Target: a Cyanovirin-N domain-containing protein from Pleosporaceae.

Target sequence: MYFTSTLVAFLGLSSGALGYKFTAFSGRDCTGDAKDVNVWDNTCRDQNIPATQSFRILNLGGNLQKADFYDVGNCVGSARKIWWAGGRENAFQVGKCITLGYSARAFGSRSG

Starting minibinder sequence: DREEAERERRERVRSTIDGLRAELDAGPELYSREQLEAKLHSVETYAKAATPEEKVELAELRRRIEAALQ

Modelled complex:
Amino acid sequence: MYFTSTLVAFLGLSSGALGYKFTAFSGRDCTGDAKDVNVWDNTCRDQNIPATQSFRILNLGGNLQKADFYDVGNCVGSARKIWWAGGRENAFQVGKCITLGYSARAFGSRSG
Amino acid sequence: DREEAERERRERVRSTIDGLRAELDAGPELYSREQLEAKLHSVETYAKAATPEEKVELAELRRRIEAALQ
């Protein structure tokens, strides 16, 4: 039986929100080529992802986390759409398929 | 609007720098190699649009991540 606390590793910002995870689909309505993408916090994921026309969230981010979707292949310019990643937005819900109306090609995660 | 876009970009870069610093200060061992490699790539990506001061901070973060990957 363990008394030892494992809290030490979680003292600071032990946010369980390590970013968000989604499936990128190359077609509309979650059809076509699919790839699961972890967008770990404080990263820009822009490699080996199909030009994304629809998506489905697998794991939400934290309450204050933002998801940045770009219609260019990097996170340097302006985001095409910025979402709250924590489940307060209708489009950012686990299991729900969202068709974008444009092709997203890079994805960022940040604490906002 | 170009001014708003630039402000948003600067805020994103600052948020990313501060977030990465906090993550590394908490302990790089909390993150997998794959996560650290993605963060390294992202540091390199953000540096492309960074101000000179931000580039210095990003270069230090890059060195810390590279050390953690050893």
């Amino acid at each position: 039986m363990y008394f030892t606390s494992t809290l030490v590793a979680f003292l600071g910002l032990s946010s369980g929100a390590l970013g968000y995870k989604f499936t990128a689909f190359s077609g509309r309505d979650c059809t076509g080529d699919a790839k699961d993408v972890n967008v770990w916090d404080n990263t820009c994921r822009d490699q080996n992802i199909p030009a994304t026309q629809s998506f489905r969230i697998l794991n939400l981010g934290g309450n204050l986390q933002k998801a940045d979707f770009y219609d260019v292949g990097n996170c340097v310019g302006s985001a095409r759409k910025i979402w709250w990643a924590g489940g307060r937005e209708n489009a950012f819900q686990v299991g729900k398929c969202i068709t974008l109306g444009y092709s997203a090609r890079a994805f960022g995660s940040r604490s906002g | 609007d170009r001014e708003e876009a630039e402000r948003e970009r600067r805020e994103r870069v600052r948020s990313t720098i501060d977030g990465l610093r906090a993550e590394l200060d908490a302990g790089p061992e909390l993150y997998s190699r794959e996560q650290l490699e993605a963060k390294l790539h992202s540091v390199e990506t953000y540096a492309k649009a960074a101000t000179p001061e931000e580039k210095v901070e990003l270069a230090e973060l890059r060195r810390r991540i590279e050390a953690a990957l050893q």

All structures and changes in binding here are computed, not measured: they come from a model that evaluates predicted interfaces.

## Variant 1: L20S, K39R

In the starting binder, L20 on helix 1 rests against target N42, while K39 on helix 2 touches target T43 and hydrogen-bonds to the target's D41 backbone. Replacing both is expected to reduce affinity. R39 bonds to the backbone of target D41 and N42, but S20 makes no lasting contact, and binder T16 and E23 also let go of N42. Poorer coverage of that side chain may explain the loss, and the starting design stays.

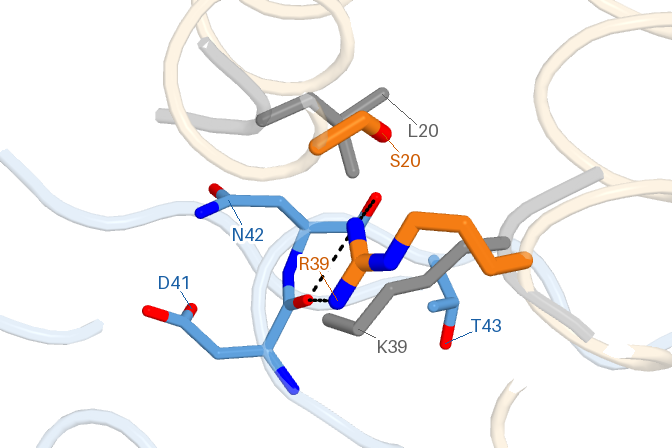
K39R and L20S near target D41, N42 and T43, with old side chains gray, new ones orange and target residues blue. These views use one predicted model apiece and draw its polar contacts as dashes; a bond that most other predictions lack is treated as absent in the text.

## Variant 2: R9S, R12V, E23K

On helix 1, R9 grazes target V76, R12 hydrogen-bonds to target Y70 and the G77 backbone, and E23 bonds to target N42 near the acidic D41. The result is a predicted loss. S9 meets target G77 and K23 forms a salt bridge with target D41, but V12 keeps only a contact with target R110. The new charge pair apparently fails to make up for the missing hydrogen bonds.

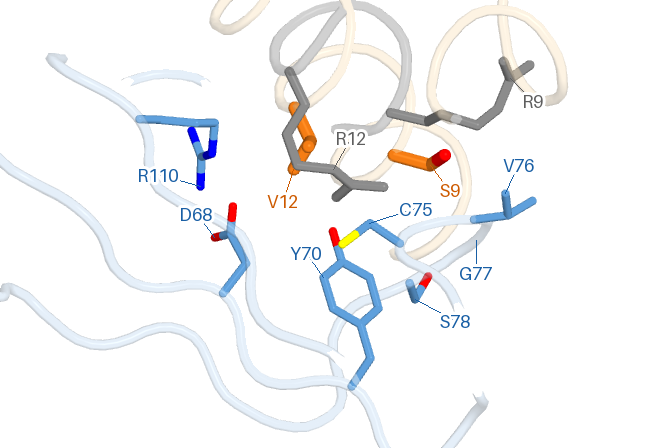
R12V and R9S beside target Y70, V76, G77 and R110.

## Variant 3: R9T, T45V

Binder R9 only brushes target V76, and T45 on helix 2 lies loosely against target C44, D46, C75 and V76. This pair is expected to enhance affinity, and both substitutions carry forward. T9 hydrogen-bonds to the target's G77 backbone, and neighbouring E8 now bonds to target S78. Since V45 stays in light contact, a closer fit of helix 1 to this loop is the likelier cause, though neither substitution is tested alone.

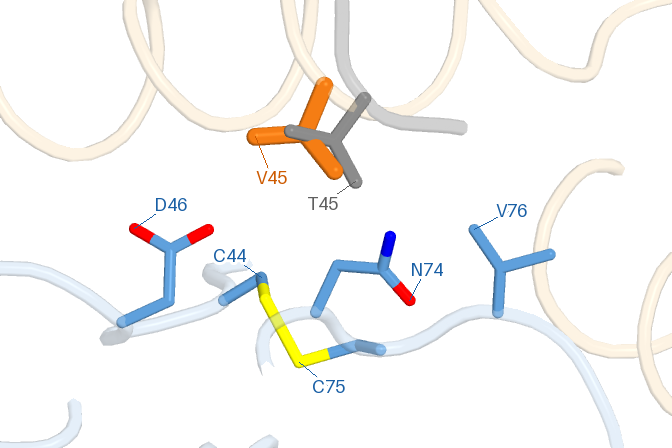
T45V among target C44, D46, N74, C75 and V76.

## Variant 4: A5I, R12Q, G19D

In the best design so far, R12 forms a salt bridge with target D68 and hydrogen-bonds to target Y70 and the T43 backbone. Also on helix 1, A5 skims target G77 and S78, and G19 skims target N42. The predicted loss is large. The binder cannot be placed reliably, so its new contacts are unknown. Removing the salt bridge without compensation may contribute, as may enlarging small residues close to the target.

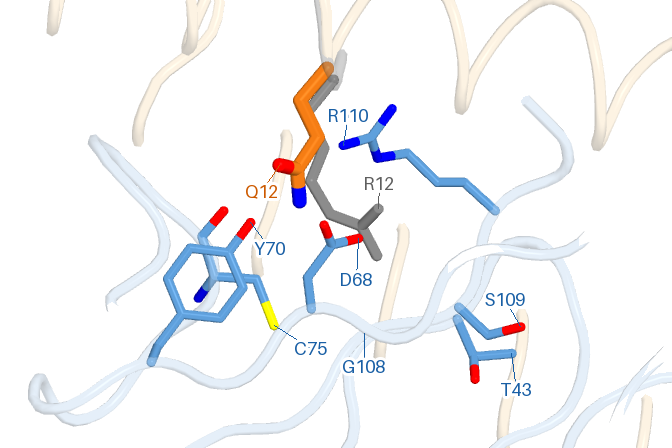
R12Q laid onto the earlier design's pose, near target T43, D68, Y70 and R110.

## Variant 5: E4T, E8L, A38V

On helix 1, E4 has no stable partner and E8 hydrogen-bonds to target S78. A38 on helix 2 sits against target W40 and R45. Predicted affinity is essentially unchanged, and the variant is not kept. L8 still touches S78 without the bond, while V38 also reaches target T43. Either the substitutions are tolerated or their effects cancel.

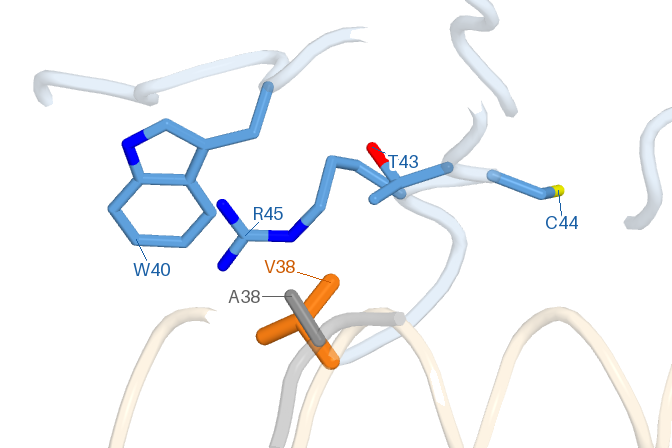
A38V against target W40, T43 and R45.

## Variant 6: A5G, T9N, Y31E

Binder A5 lies near target G77 and S78, T9 bonds to the G77 backbone, and Y31, in a binder loop, grazes target G16. Together these substitutions are expected to reduce affinity sharply. N9 preserves the backbone bond, but G5 and E31 have no partners, and binder K39 loses target D41 and T43. Glycine may also destabilize helix 1, although the cause cannot be pinned on one position.

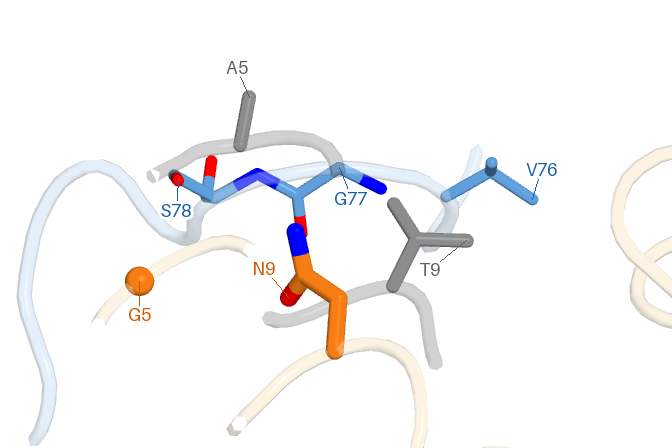
T9N and A5G along target V76, G77 and S78.

## Variant 7: E8L, E23F, D25L

Along helix 1, E8 hydrogen-bonds to target S78 and E23 to target N42, while D25 makes no regular contact. A large loss is predicted. Neither F23 nor L25 engages the target, L8 only skims it, and binder L20 leaves N42. Because E8L also appears in the neutral variant 5, disruption around N42 is the more plausible cause: a phenyl ring cannot replace the glutamate's hydrogen bond.

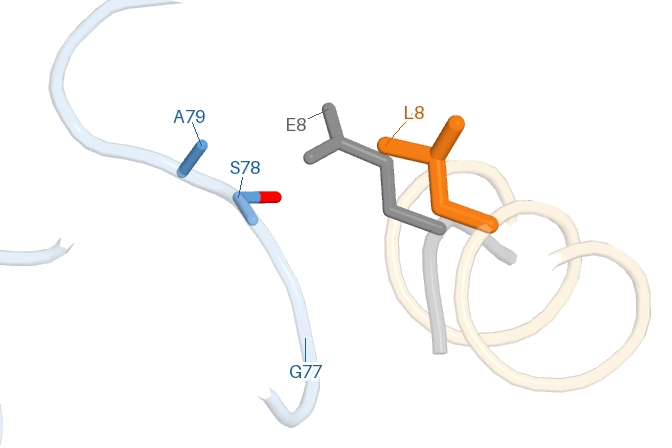
E8L next to target G77, S78 and A79.

## Variant 8: A5S, E8S, S15E

Binder A5 and E8 face the target loop around S78, and S15, further along helix 1, lightly touches target N42, R110 and S111. This combination is expected to reduce affinity greatly. No dependable bound arrangement emerges, so contacts cannot explain it. Serine may be too short to reach S78 from position 8, or glutamate too large for position 15.

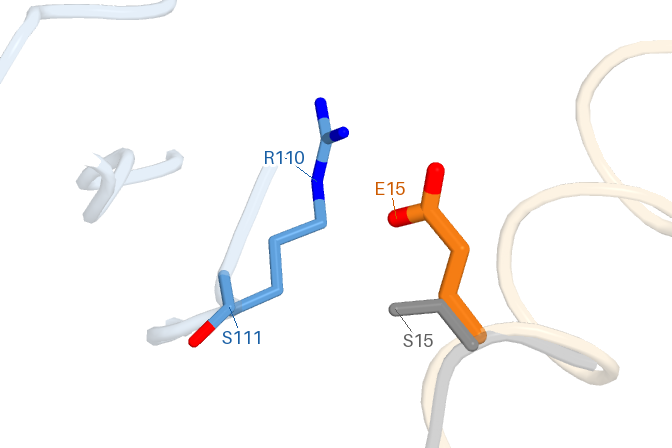
S15E overlaid on the earlier design's pose, near target R110 and S111.

## Variant 9: R12I, E23D

Binder R12 bonds to target D68, Y70 and the T43 backbone, despite sitting near the positive charge of target R110. Binder E23 bonds to target N42. The pair brings a large predicted loss, and the binder's placement becomes uncertain. Isoleucine cannot make arginine's polar contacts, and aspartate has less reach than glutamate, so helix 1 may have too little left to hold it in this variant.

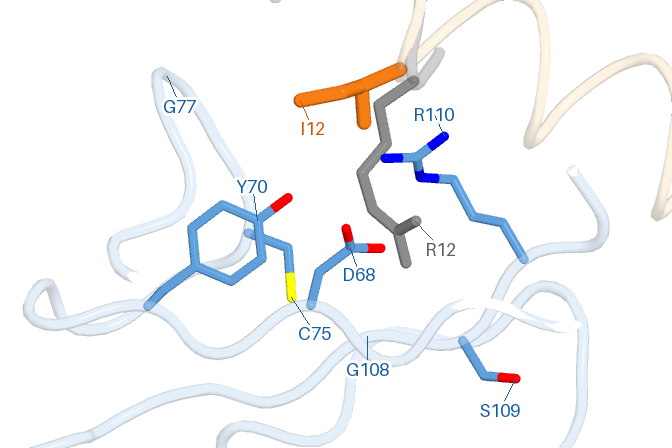
R12I laid onto the earlier design's pose, near target D68, Y70 and R110.

## Variant 10: E8R, G19Y, Q35F

Binder E8 bonds to target S78, G19 just reaches target N42, and Q35 on helix 2 leans on target W40. Affinity is expected to fall steeply. F35 contacts target A17 and W40, but R8 brings a positive charge close to target R110. Y19 meets N42 while binder L20 and E23 lose it. Charge repulsion and crowding by the tyrosine are both plausible causes.

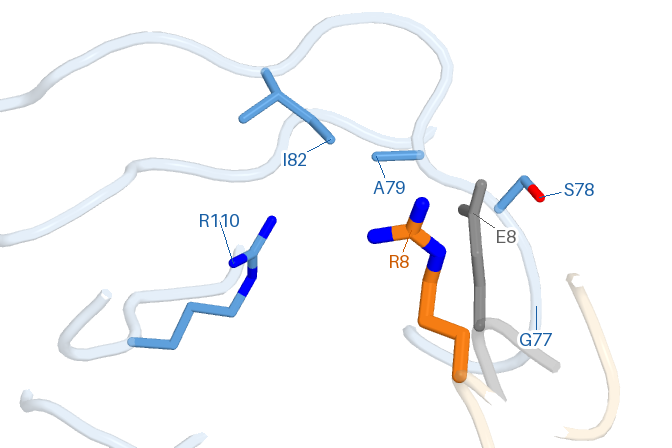
E8R near target S78, A79, I82 and R110.

## Variant 11: T9H, A22L, H41Q

On helix 1, T9 bonds to the target's G77 backbone and A22 has no partner. H41 on helix 2 lies against target D46 and Q47, hydrogen-bonding to D46. The model predicts a large loss. H9 keeps the backbone bond and L22 remains free, but Q41 touches only Q47. Losing D46 may matter most, though binder E8 also fits less closely against target S78.

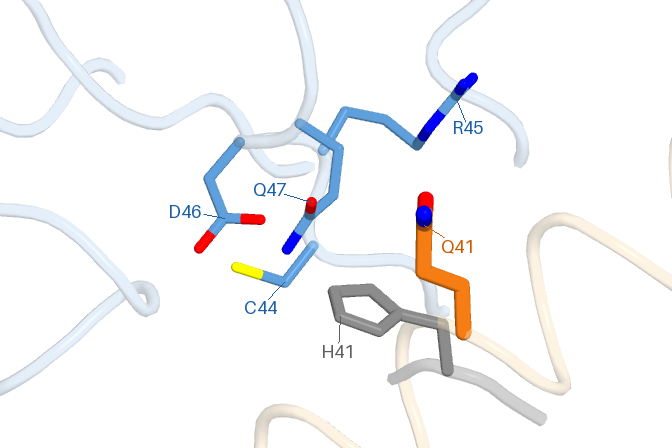
H41Q beside target R45, D46 and Q47.

## Variant 12: A5E, Q35R, S42G

Binder A5 brushes target G77 and S78. On helix 2, Q35 touches target W40, and S42 sits against target T43 while bonding to the target's C44 backbone. These substitutions are expected to reduce affinity substantially, and the model settles on no clear complex. Glycine removes serine's hydroxyl and tends to loosen helices, making S42G a reasonable but unisolated suspect.

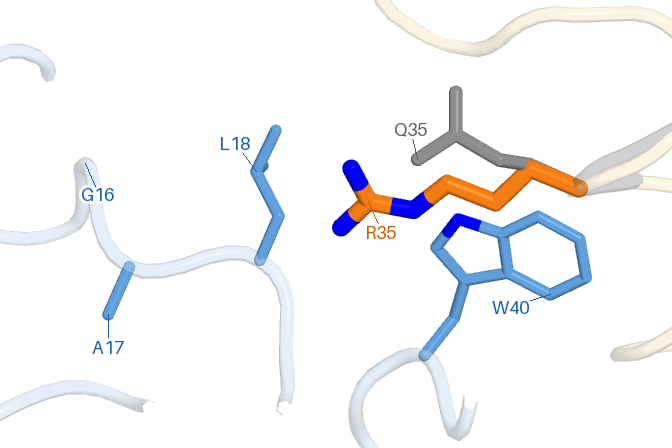
Q35R near target G16, A17, L18 and W40.

## Variant 13: S15E, V45T, R62K

Binder S15 makes glancing contact with target N42, R110 and S111, as V45 does with target C44, D46 and N74. R62 on helix 3 has no regular partner. The predicted loss is large, with no trustworthy placement to inspect. Variant 8 shares both S15E and this result, suggesting that glutamate fits poorly here even with R110 nearby, although both variants carry other changes.

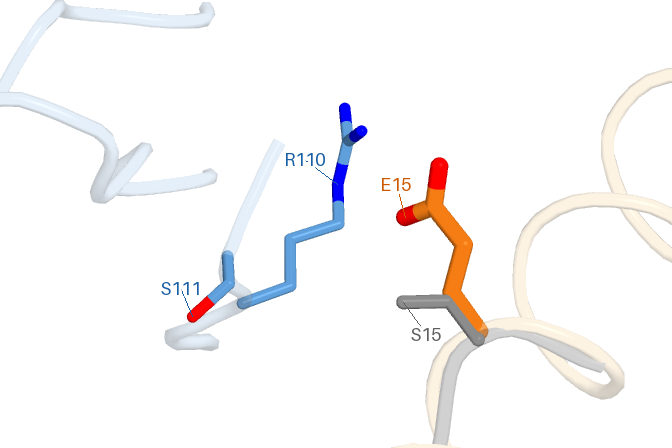
S15E superimposed on the earlier design's pose, beside target R110 and S111.

## Variant 14: E8Q, R12I, E23D

Binder E8 bonds to target S78, R12 to target T43, D68 and Y70, and E23 to target N42. The outcome is a predicted gain, and all three substitutions join the best design so far.

Q8 lies against target S78 and I82 and bonds to the target's A79 backbone. I12 rests on target R110 without charge repulsion, and D23 keeps the N42 bond. Binder T9 moves its backbone bond from target G77 to S78, and binder E11 gains a salt bridge with target K66, although binder H41 and A49 release target Q47 and V76, respectively.

Only E8Q separates this variant from variant 9, so it makes the difference in this background. Its neutral amide can donate hydrogen bonds as well as accept them, and probably secures helix 1 in a way that no longer depends on R12.

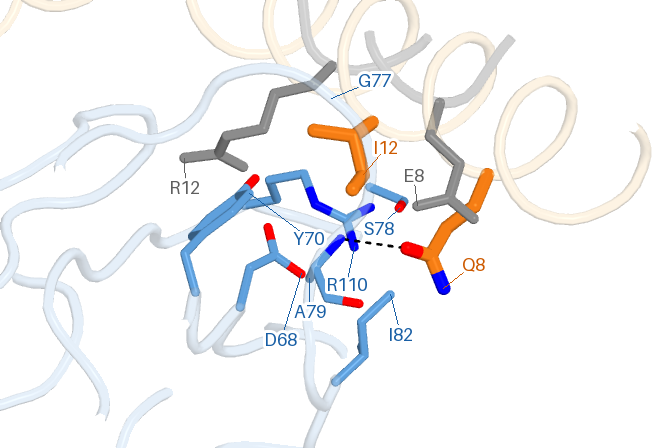
R12I and E8Q among target D68, Y70, S78, A79, I82 and R110.

## Variant 15: I12Q, G19R

Binder I12 rests on target R110, and the backbone of G19 now hydrogen-bonds to target N42. Changing both is expected to reduce affinity markedly. The binder shifts: Q12 bonds to target Y70 and the C75 and G77 backbone, while R19 touches N42 and the like-charged R110. Binder Q8 loses target S78, A79 and I82, which probably costs more than the new bonds return.

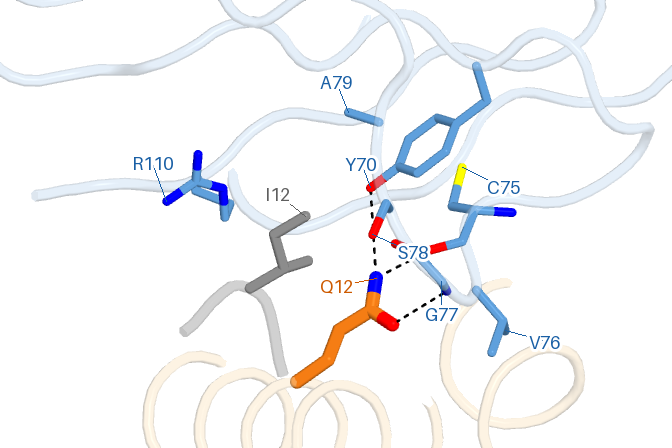
I12Q near target Y70, C75, G77 and R110.

## Variant 16: Q8M, L20V, V45M

Binder Q8 engages target S78, A79 and I82, L20 covers target N42, and V45 touches target C75. A large predicted loss follows. M45 reaches target C44 as well as C75, but M8 and V20 make only faint contact. Binder T9 loses its hold on the loop, and binder E11 its salt bridge. Methionine's lack of an amide and valine's shorter reach may together loosen helix 1.

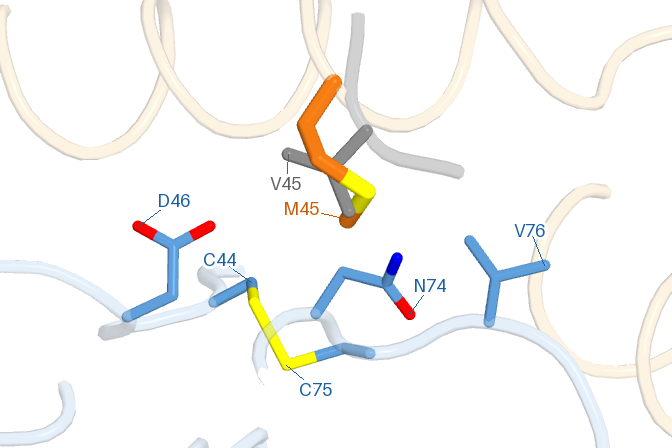
V45M among target C44, D46, N74, C75 and V76.

## The final design and what the target favors

The best design overall is variant 14, carrying E8Q, R9T, R12I, E23D and T45V. Its interface is modelled with confidence, and its predicted gain in affinity over the start is large.

Final sequence: DREEAERQTREIVRSTIDGLRADLDAGPELYSREQLEAKLHSVEVYAKAATPEEKVELAELRRRIEAALQ

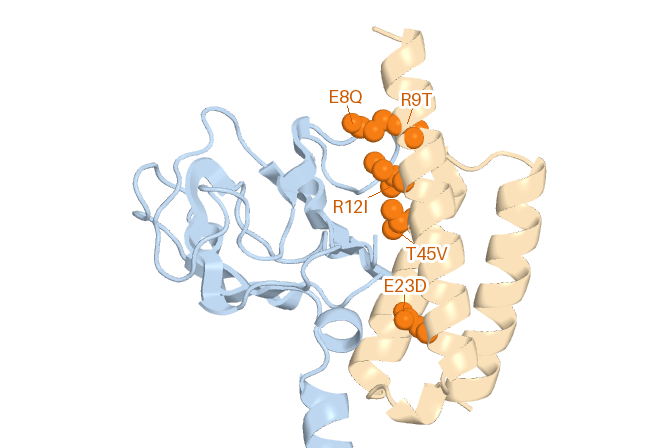
The whole final complex, with the target pale blue, the binder pale orange and side chains that differ from the start as orange spheres.

On binder helix 1, the predictions favor glutamine at 8 and threonine at 9 to bond with the backbone of the target's G77–A79 loop, and an acid at 11 opposite target K66. Isoleucine at 12 suits target R110 when Q8 is present. With E8, the favored design keeps arginine there. Target N42 is best surrounded by glycine at 19, leucine at 20 and an acidic hydrogen-bond acceptor at 23.

On helix 2, the favored design keeps E34, Q35 and a compact residue at 38 against target W40. Binder K39 and S42 bond to the target's D41 and C44 backbone, and binder H41 to target D46. Binder V45 and Y46 cover target C75 with nonpolar surface, and binder K48 lies against target V76.

The predictions disfavor variants with glutamate at 15, larger residues at 19, shorter ones at 20, new glycines in the helices or added positive charge near target R110. Because these substitutions all come in combinations, each is a caution that may depend on its neighbours.